# A helical minibinder against a ribosomal subunit interface protein

The target is a ribosomal subunit interface protein from Micromonosporaceae: MVRVSAPPQPQVYVHGSIRPVLVEYASQKVTAALEHAPRPVLFVKLNLSHASARGVSEPYAVAVHADVSGVDIHVSATAATLTEAVDVAGQRLNARLSRAGRWR

The starting binder has 77 residues: MSELDRALKNFLEAKRRYEENGDEDRYAFMMAAWELASALDEAREEGEVSLSSDLSEAEVRELLKKYYEDHFFGNDQ

Predicted complex (target, then binder):
Amino acid sequence: MVRVSAPPQPQVYVHGSIRPVLVEYASQKVTAALEHAPRPVLFVKLNLSHASARGVSEPYAVAVHADVSGVDIHVSATAATLTEAVDVAGQRLNARLSRAGRWR
Amino acid sequence: MSELDRALKNFLEAKRRYEENGDEDRYAFMMAAWELASALDEAREEGEVSLSSDLSEAEVRELLKKYYEDHFFGNDQ
Repeated sequence: MVRVSAPPQPQVYVHGSIRPVLVEYASQKVTAALEHAPRPVLFVKLNLSHASARGVSEPYAVAVHADVSGVDIHVSATAATLTEAVDVAGQRLNARLSRAGRWR
Repeated sequence: MSELDRALKNFLEAKRRYEENGDEDRYAFMMAAWELASALDEAREEGEVSLSSDLSEAEVRELLKKYYEDHFFGNDQ
């Protein structure tokens, strides 16, 4: 039986203009991905950024740093919208977590 | 040039621009930092971290930690 090992709530940093409902969305997507970690997650840090400069084609960035039982995982993504960036970062996080079972 | 060497070079260039221009380059610098950190993570997972730079893996991770705490997760610039 898999142990009940809920990941901690992300420590979220927001830079630039990002609506609170989207911050919550990003937190939920990252937490959902980390629920699939094969080992306890010790911390999660999440940076959500919106570039203020004009001419940036992908002004939204998501950066995730997770510690899965002593193993660091860094994933990031940029996109034209925050939800796209979050979805891509979540996909990258899932990919890294699927490899985590081989860390013995 | 390896992917890790390229990521380190990009990070060092982004760092220099950020130090020169400040907040205008913070976003690009953060992204370069995360790309380097991700490359280091993957190299370590594969059991091999090889840098052609004078900087060691430990020195690079210390630089990343400094900027995480001071600029990306710390106080607002």

The site is the face of a β-sheet, bordered by a loop around target Pro59 and a helix bearing target Arg96 and Arg99. The binder's second helix lies across it, with Tyr27 at the loop, Trp34 on the strands and Glu45 at the arginines. Its third helix and tail add further contacts.

All structures and binding effects described here are computed predictions, not laboratory measurements. Each trial mutates the parent, the best binder so far.

## Trial 1: Ala37 to Leu, Glu42 to Asp

Binder Ala37 rests against target His74, and Glu42 grazes target Arg96. With the first enlarged and the second shortened, the design ranks worse. No reliable pose emerges, so contacts cannot say which mutation is responsible.

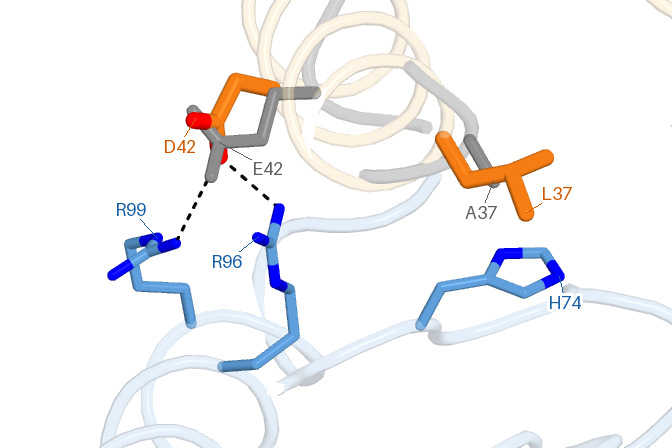
Ala37 to Leu and Glu42 to Asp, with old side chains gray, new ones orange, and target His74, Arg96 and Arg99 blue. Throughout, dashed lines are the polar contacts of just the one model drawn; the description keeps to bonds found in a majority of the models.

## Trial 2: Tyr27 to Ser, Trp34 to Arg

Binder Tyr27 packs against target Ala51 and Pro59, while Trp34 covers target Ala63 and neighboring strand residues. Both also hydrogen-bond to target backbone. Replacing them is strongly disfavored by the calculation and leaves the binder's placement uncertain. Losing both aromatic side chains probably removes too much packing.

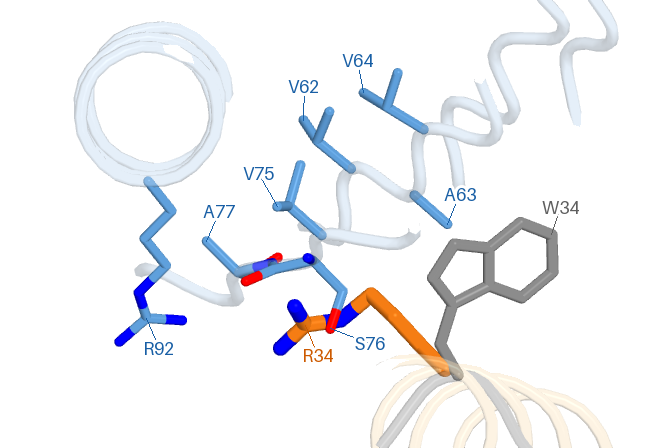
Trp34 to Arg, overlaid on the parent's pose, near target Ala63, Val64 and Val75.

## Trial 3: Trp34 to His, Tyr68 to Ser

Binder Trp34 and Tyr68 both touch target His74, the tyrosine through a hydrogen bond as well. The smaller pair is inferior by the score. His34 keeps part of the strand contact, Ser68 makes no lasting contact, and the pose shifts, perhaps for lack of support.

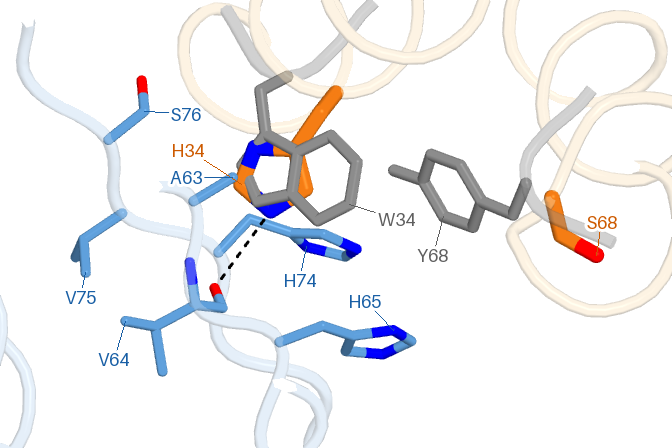
Trp34 to His and Tyr68 to Ser, near target Ala63, His65 and His74.

## Trial 4: Trp34 to Phe, Glu48 to Asp

Binder Trp34 hydrogen-bonds to the backbone of target Val64 and Val75, whereas Glu48, in a loop, has no steady partner. The variant ranks about the same and is not kept. Phe34 lies against target Asn47, Ala63 and Ser76. Its ring has no hydrogen-bond donor, suggesting that nonpolar packing can suffice here.

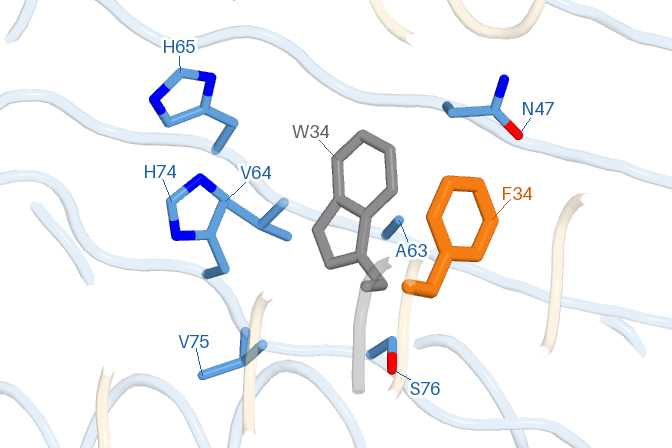
Trp34 to Phe, near target Asn47, Ala63 and Ser76.

## Trial 5: Tyr27 to Phe, Asp41 to Ser

Binder Tyr27 hydrogen-bonds to the backbone of target Glu58 and Tyr60, and Asp41 to target His74. The mutant ranks far worse and has no dependable pose. Phenylalanine lacks the hydroxyl that may secure the loop, although the two mutations are not separated here.

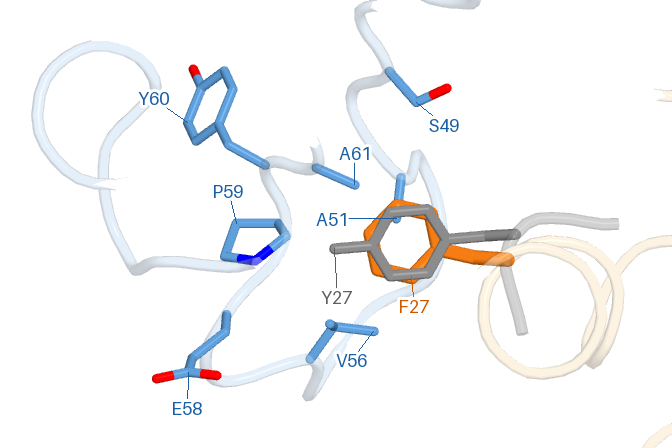
Tyr27 to Phe, near target Glu58, Pro59 and Tyr60.

## Trial 6: Met31 to Val, Asp76 to Asn

Binder Met31 contacts target Ala61 and Thr78, while Asp76 sits unengaged in the tail. The pair of mutations is superior by the score and is carried forward. Val31 retains only target Thr78, binder Trp34 now reaches target Asn47 and Ala61, and binder Asp41 pairs with target Arg96. The shorter valine may make room for the tryptophan, though removing the tail charge could also contribute.

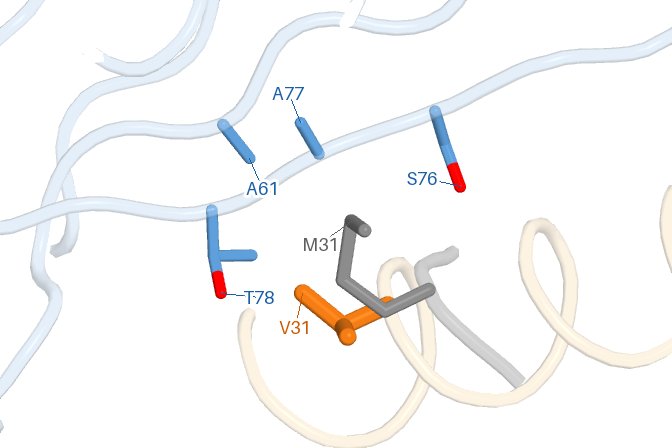
Met31 to Val, near target Ala61 and Thr78.

## Trial 7: Ala37 to Lys, Asp41 to Phe

Binder Ala37 and Asp41 both meet target His74, and Asp41 forms a salt bridge with target Arg96. The variant is expected to be a much weaker binder. It cannot be placed reliably; two large side chains may crowd the histidine while sacrificing polar bonds.

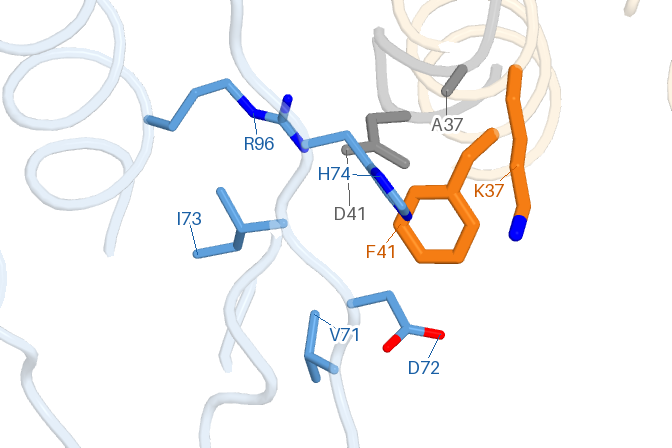
Ala37 to Lys and Asp41 to Phe, near target Asp72, His74 and Arg96.

## Trial 8: Glu42 to Thr, Glu69 to Lys

Binder Glu42 and Glu69 form salt bridges with target Arg96 and Lys45, respectively. Replacing both leaves the ranking essentially unchanged, and the parent stays. Thr42 hydrogen-bonds to the same arginine, while Lys69 disengages. Neither bridge appears essential.

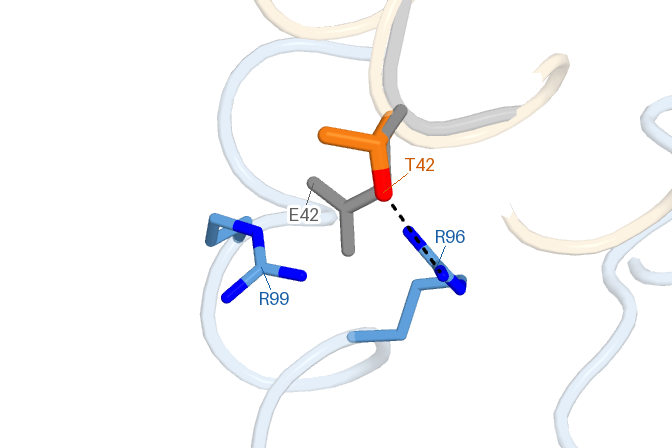
Glu42 to Thr, near target Arg96 and Arg99.

## Trial 9: Trp34 to Met, Asp41 to Ser

Binder Trp34 covers target Asn47, Ala61 and Ala63, and Asp41 links target His74 and Arg96. The calculation favors the variant, which becomes the parent. Met34 lies over both alanines and target Ser76. Ser41 hydrogen-bonds to target Arg96 and the backbone of target Asp72 and His74, and binder Ser38 gains bonds to the same strand. A small polar residue may let the helix settle closer. Since Ser41 is acceptable here, the loss in trial 5 more likely stems from Phe27.

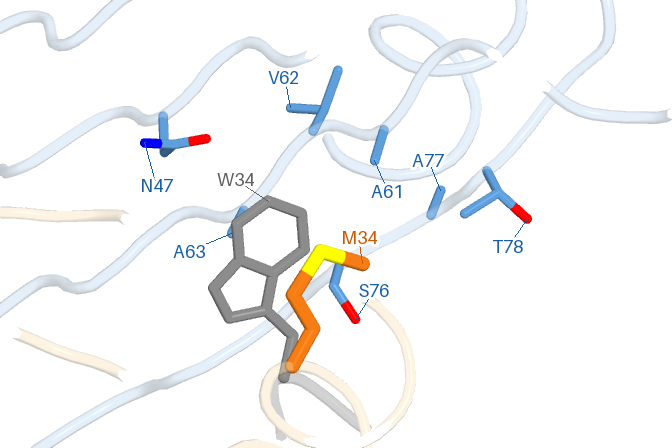
Trp34 to Met, near target Ala61, Ala63 and Ser76.

## Trial 10: Glu45 to Gln, Phe73 to Ser

Binder Glu45 bridges target Arg96 and Arg99, while Phe73 nestles against target Tyr13, Lys45, Leu46 and Asn47. The mutant is far inferior by the score, with no trustworthy pose. A charge and a ring disappear from separate parts of the interface, and either loss could be decisive.

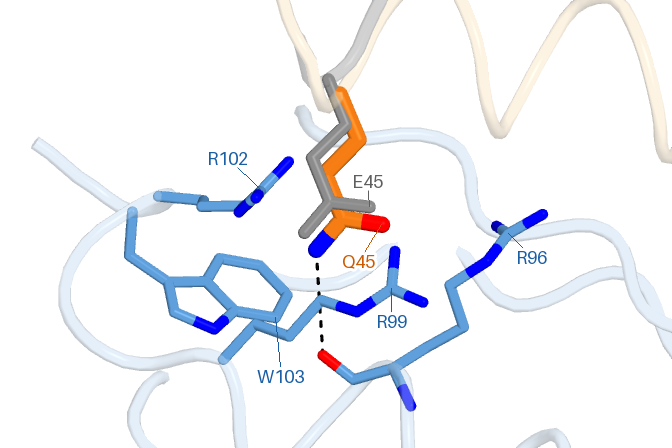
Glu45 to Gln, near target Arg96 and Arg99.

## Trial 11: Met34 to Phe, Ser41 to Glu

Binder Met34 covers target Ala61 and Ala63, and Ser41 bonds to target strand backbone and Arg96. This combination ranks worse. Phe34 contacts target Asn47 and Ala63. Glu41 gains salt bridges with target Arg96 and Arg102, but binder Glu45 loses its bridge to the former, and binder Ser38 loses its strand bonds. The longer acid may compete with its neighbors.

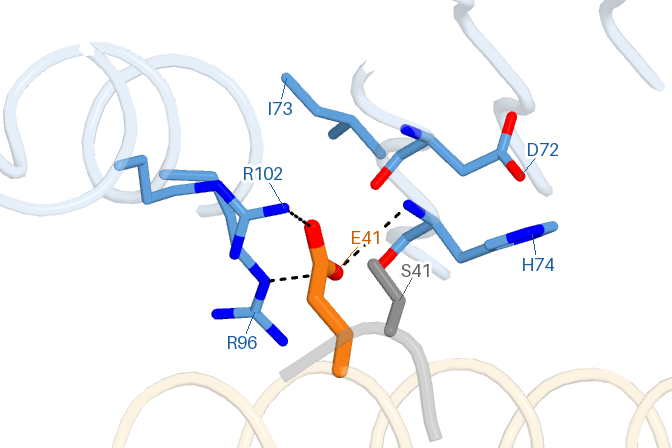
Ser41 to Glu, near target His74, Arg96 and Arg102.

## Trial 12: Tyr27 to Leu, Glu45 to Asp

Binder Tyr27 bonds to the target backbone from Glu58 to Tyr60, and Glu45 pairs with target Arg96 and Arg99. The calculation heavily disfavors the replacements. Leu27 touches only target Ala51 and Pro59, without hydrogen bonds, and Asp45 loses both bridges. Reach, as well as charge, seems to matter at position 45.

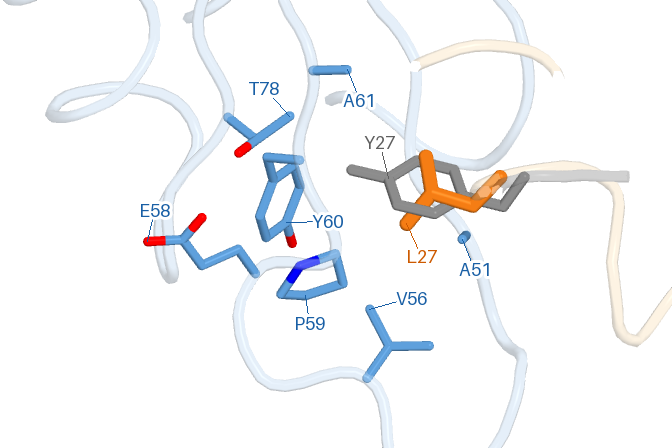
Tyr27 to Leu, near target Ala51, Pro59 and Tyr60.

## Trial 13: Glu35 to Trp, Gly74 to Asp

Binder Glu35 only brushes target Ser76, as Gly74 does target Tyr13. The variant is about level with the parent and is set aside. Trp35 finds no stable partner and Asp74 remains marginal, suggesting that both positions are peripheral.

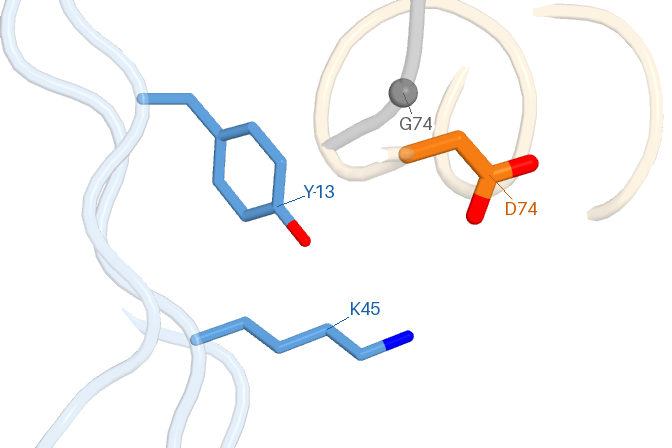
Gly74 to Asp, near target Tyr13 and Lys45.

## Trial 14: Tyr27 to Ile, Ser41 to His

Binder Tyr27 holds the target loop, and Ser41 sits against target His74 and Arg96. The mutant ranks far worse, and its pose is unresolved. Isoleucine cannot supply tyrosine's hydrogen bonds, and histidine may be too bulky at position 41.

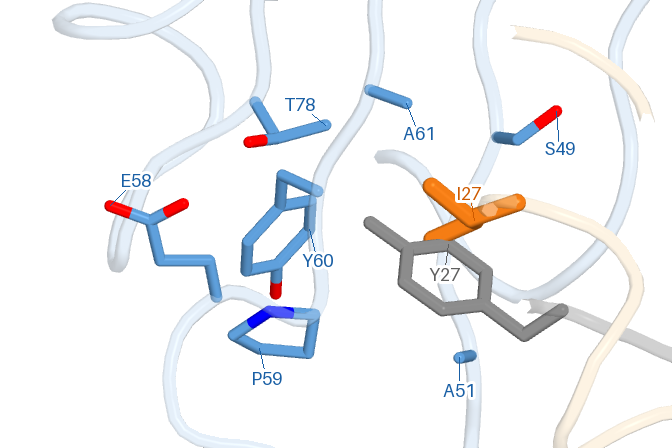
Tyr27 to Ile, near target Ala51, Glu58 and Pro59.

## Trial 15: Glu35 to His, Ala37 to Ser

Binder Glu35 skims target Ser76, and Ala37 leans on target His74. The variant is expected to be a weaker binder. His35 stays marginal, and Ser37 adds a hydrogen bond to target His74, while binder Ser41 loses its backbone bond to target Arg96. The new bond may not repay the cost of stripping water from a hydroxyl.

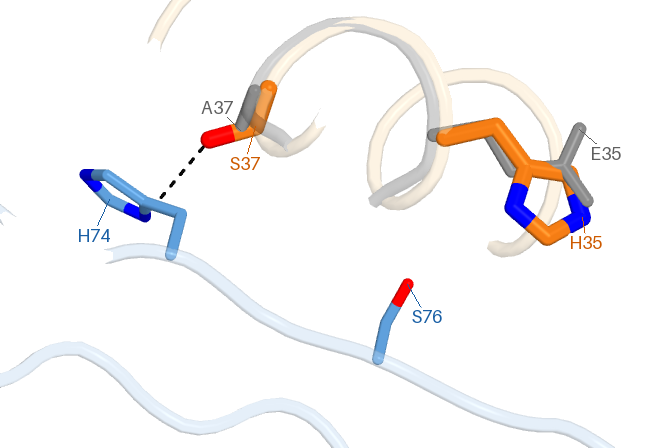
Glu35 to His and Ala37 to Ser, near target His74 and Ser76.

## Trial 16: Arg26 to Leu, Met34 to Phe

Binder Arg26 has no persistent contact in this parent, and Met34 touches target Ala61, Ala63 and Ser76. The mutant ranks better and takes over as parent. Phe34 covers target Asn47 and both alanines, and binder Tyr27 and Met30 gain contacts with target Ser49 and His15, respectively. Leu26 has no steady partner. Earlier pairs containing Phe34 brought no gain, so context or an indirect effect of leucine may matter; the contacts leave this open.

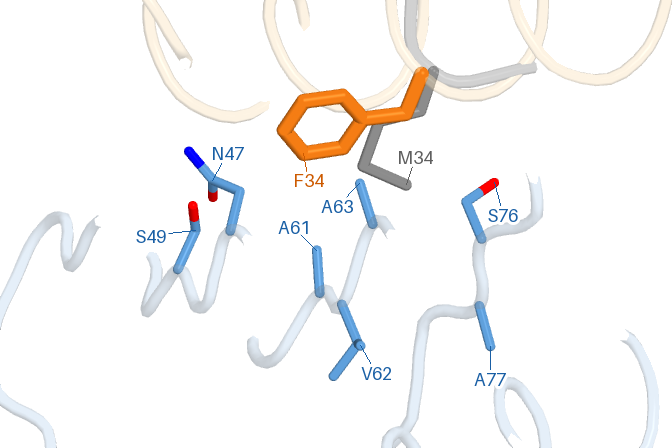
Met34 to Phe, near target Asn47, Ala61 and Ala63.

## Trial 17: Ala37 to Leu, Ser38 to Glu

Binder Ala37 touches target His74, and Ser38 hydrogen-bonds to that residue's backbone and to target Ser76. The larger pair is favored by the calculation and is kept. Leu37 packs against the histidine, while Glu38 runs along target His74 and Val75 and bonds to both backbone and side chain of target Ser76. Binder Tyr68 and Phe73 now reach target His65. Fuller coverage of the sheet may explain the gain, although trial 1 shows that Leu37 does not guarantee one.

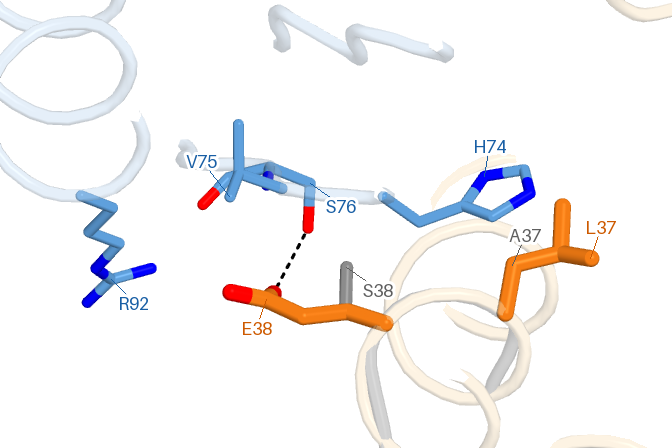
Ala37 to Leu and Ser38 to Glu, near target His74, Val75 and Ser76.

## Trial 18: Glu38 to Ala, Phe73 to His

Binder Glu38 bonds to target Ser76, and Phe73 spans a patch including target Tyr13, Leu46 and His65. The variant is expected to be a far weaker binder. Ala38 scarcely reaches the strand, and His73 makes no sustained contact. Binder Glu42 regains salt bridges to the target arginines, but these apparently cannot compensate.

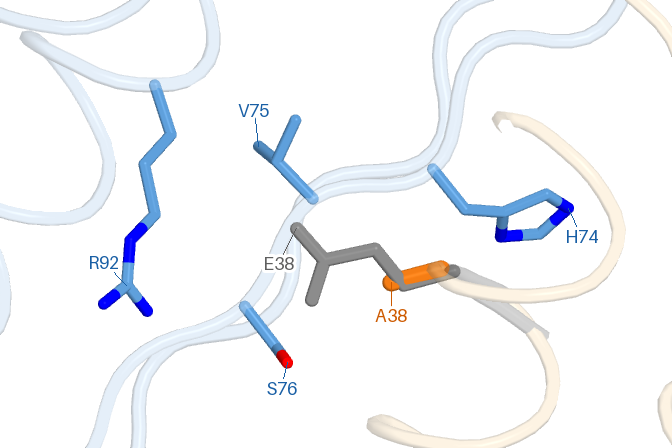
Glu38 to Ala, near target His74, Val75 and Ser76.

## Trial 19: Leu37 to Val, Phe73 to Ile

Binder Leu37 rests on target His74, and Phe73 lies across several strands. The β-branched replacements are inferior by the score. Val37 keeps its contact, but Ile73 touches only target Tyr13, and binder Tyr68 releases target His65. Hydrophobicity alone seems a poor substitute for a broad, flat ring.

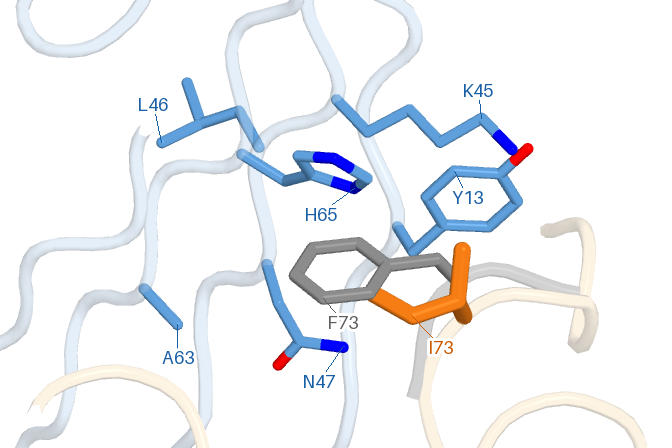
Phe73 to Ile, near target Tyr13, Lys45 and His65.

## The resulting design

The best design is that of trial 17: MSELDRALKNFLEAKRRYEENGDEDLYAFMVAAFELLEALSEAREEGEVSLSSDLSEAEVRELLKKYYEDHFFGNNQ

It ranks far better than the start and has a confidently predicted interface. It carries Arg26 to Leu, Met31 to Val, Trp34 to Phe, Ala37 to Leu, Ser38 to Glu, Asp41 to Ser and Asp76 to Asn. In this complex, binder Leu26 joins Met30 against target His15.

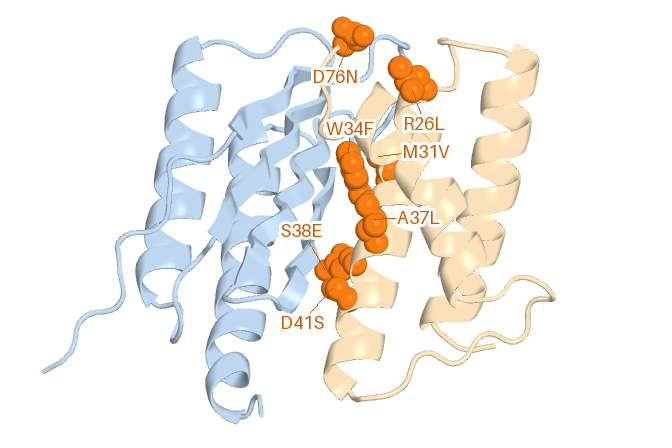
The whole complex, with the target pale blue, the binder pale orange and side chains changed from the start as orange spheres.

## What the target asks of a binder

The predictions favor tyrosine at binder position 27, to pack against the target loop and bond to its backbone, and phenylalanine at 73, to spread across the strands. Glutamate at 45 has the reach to engage target Arg96 and Arg99.

Along the second helix, they favor compact valine at 31, a nonpolar phenylalanine or methionine at 34 over target Ala63, leucine at 37 together with glutamate at 38 along the strand bearing target His74, and a small polar serine at 41. Because the mutations came in pairs, these individual preferences remain inferences.

The predictions argue against replacing binder Tyr27 or Phe73, shortening or neutralizing Glu45, trimming Glu38 to alanine, and placing bulky residues at 41. They also caution against gaining salt bridges at the expense of packing and hydrogen bonds along the sheet.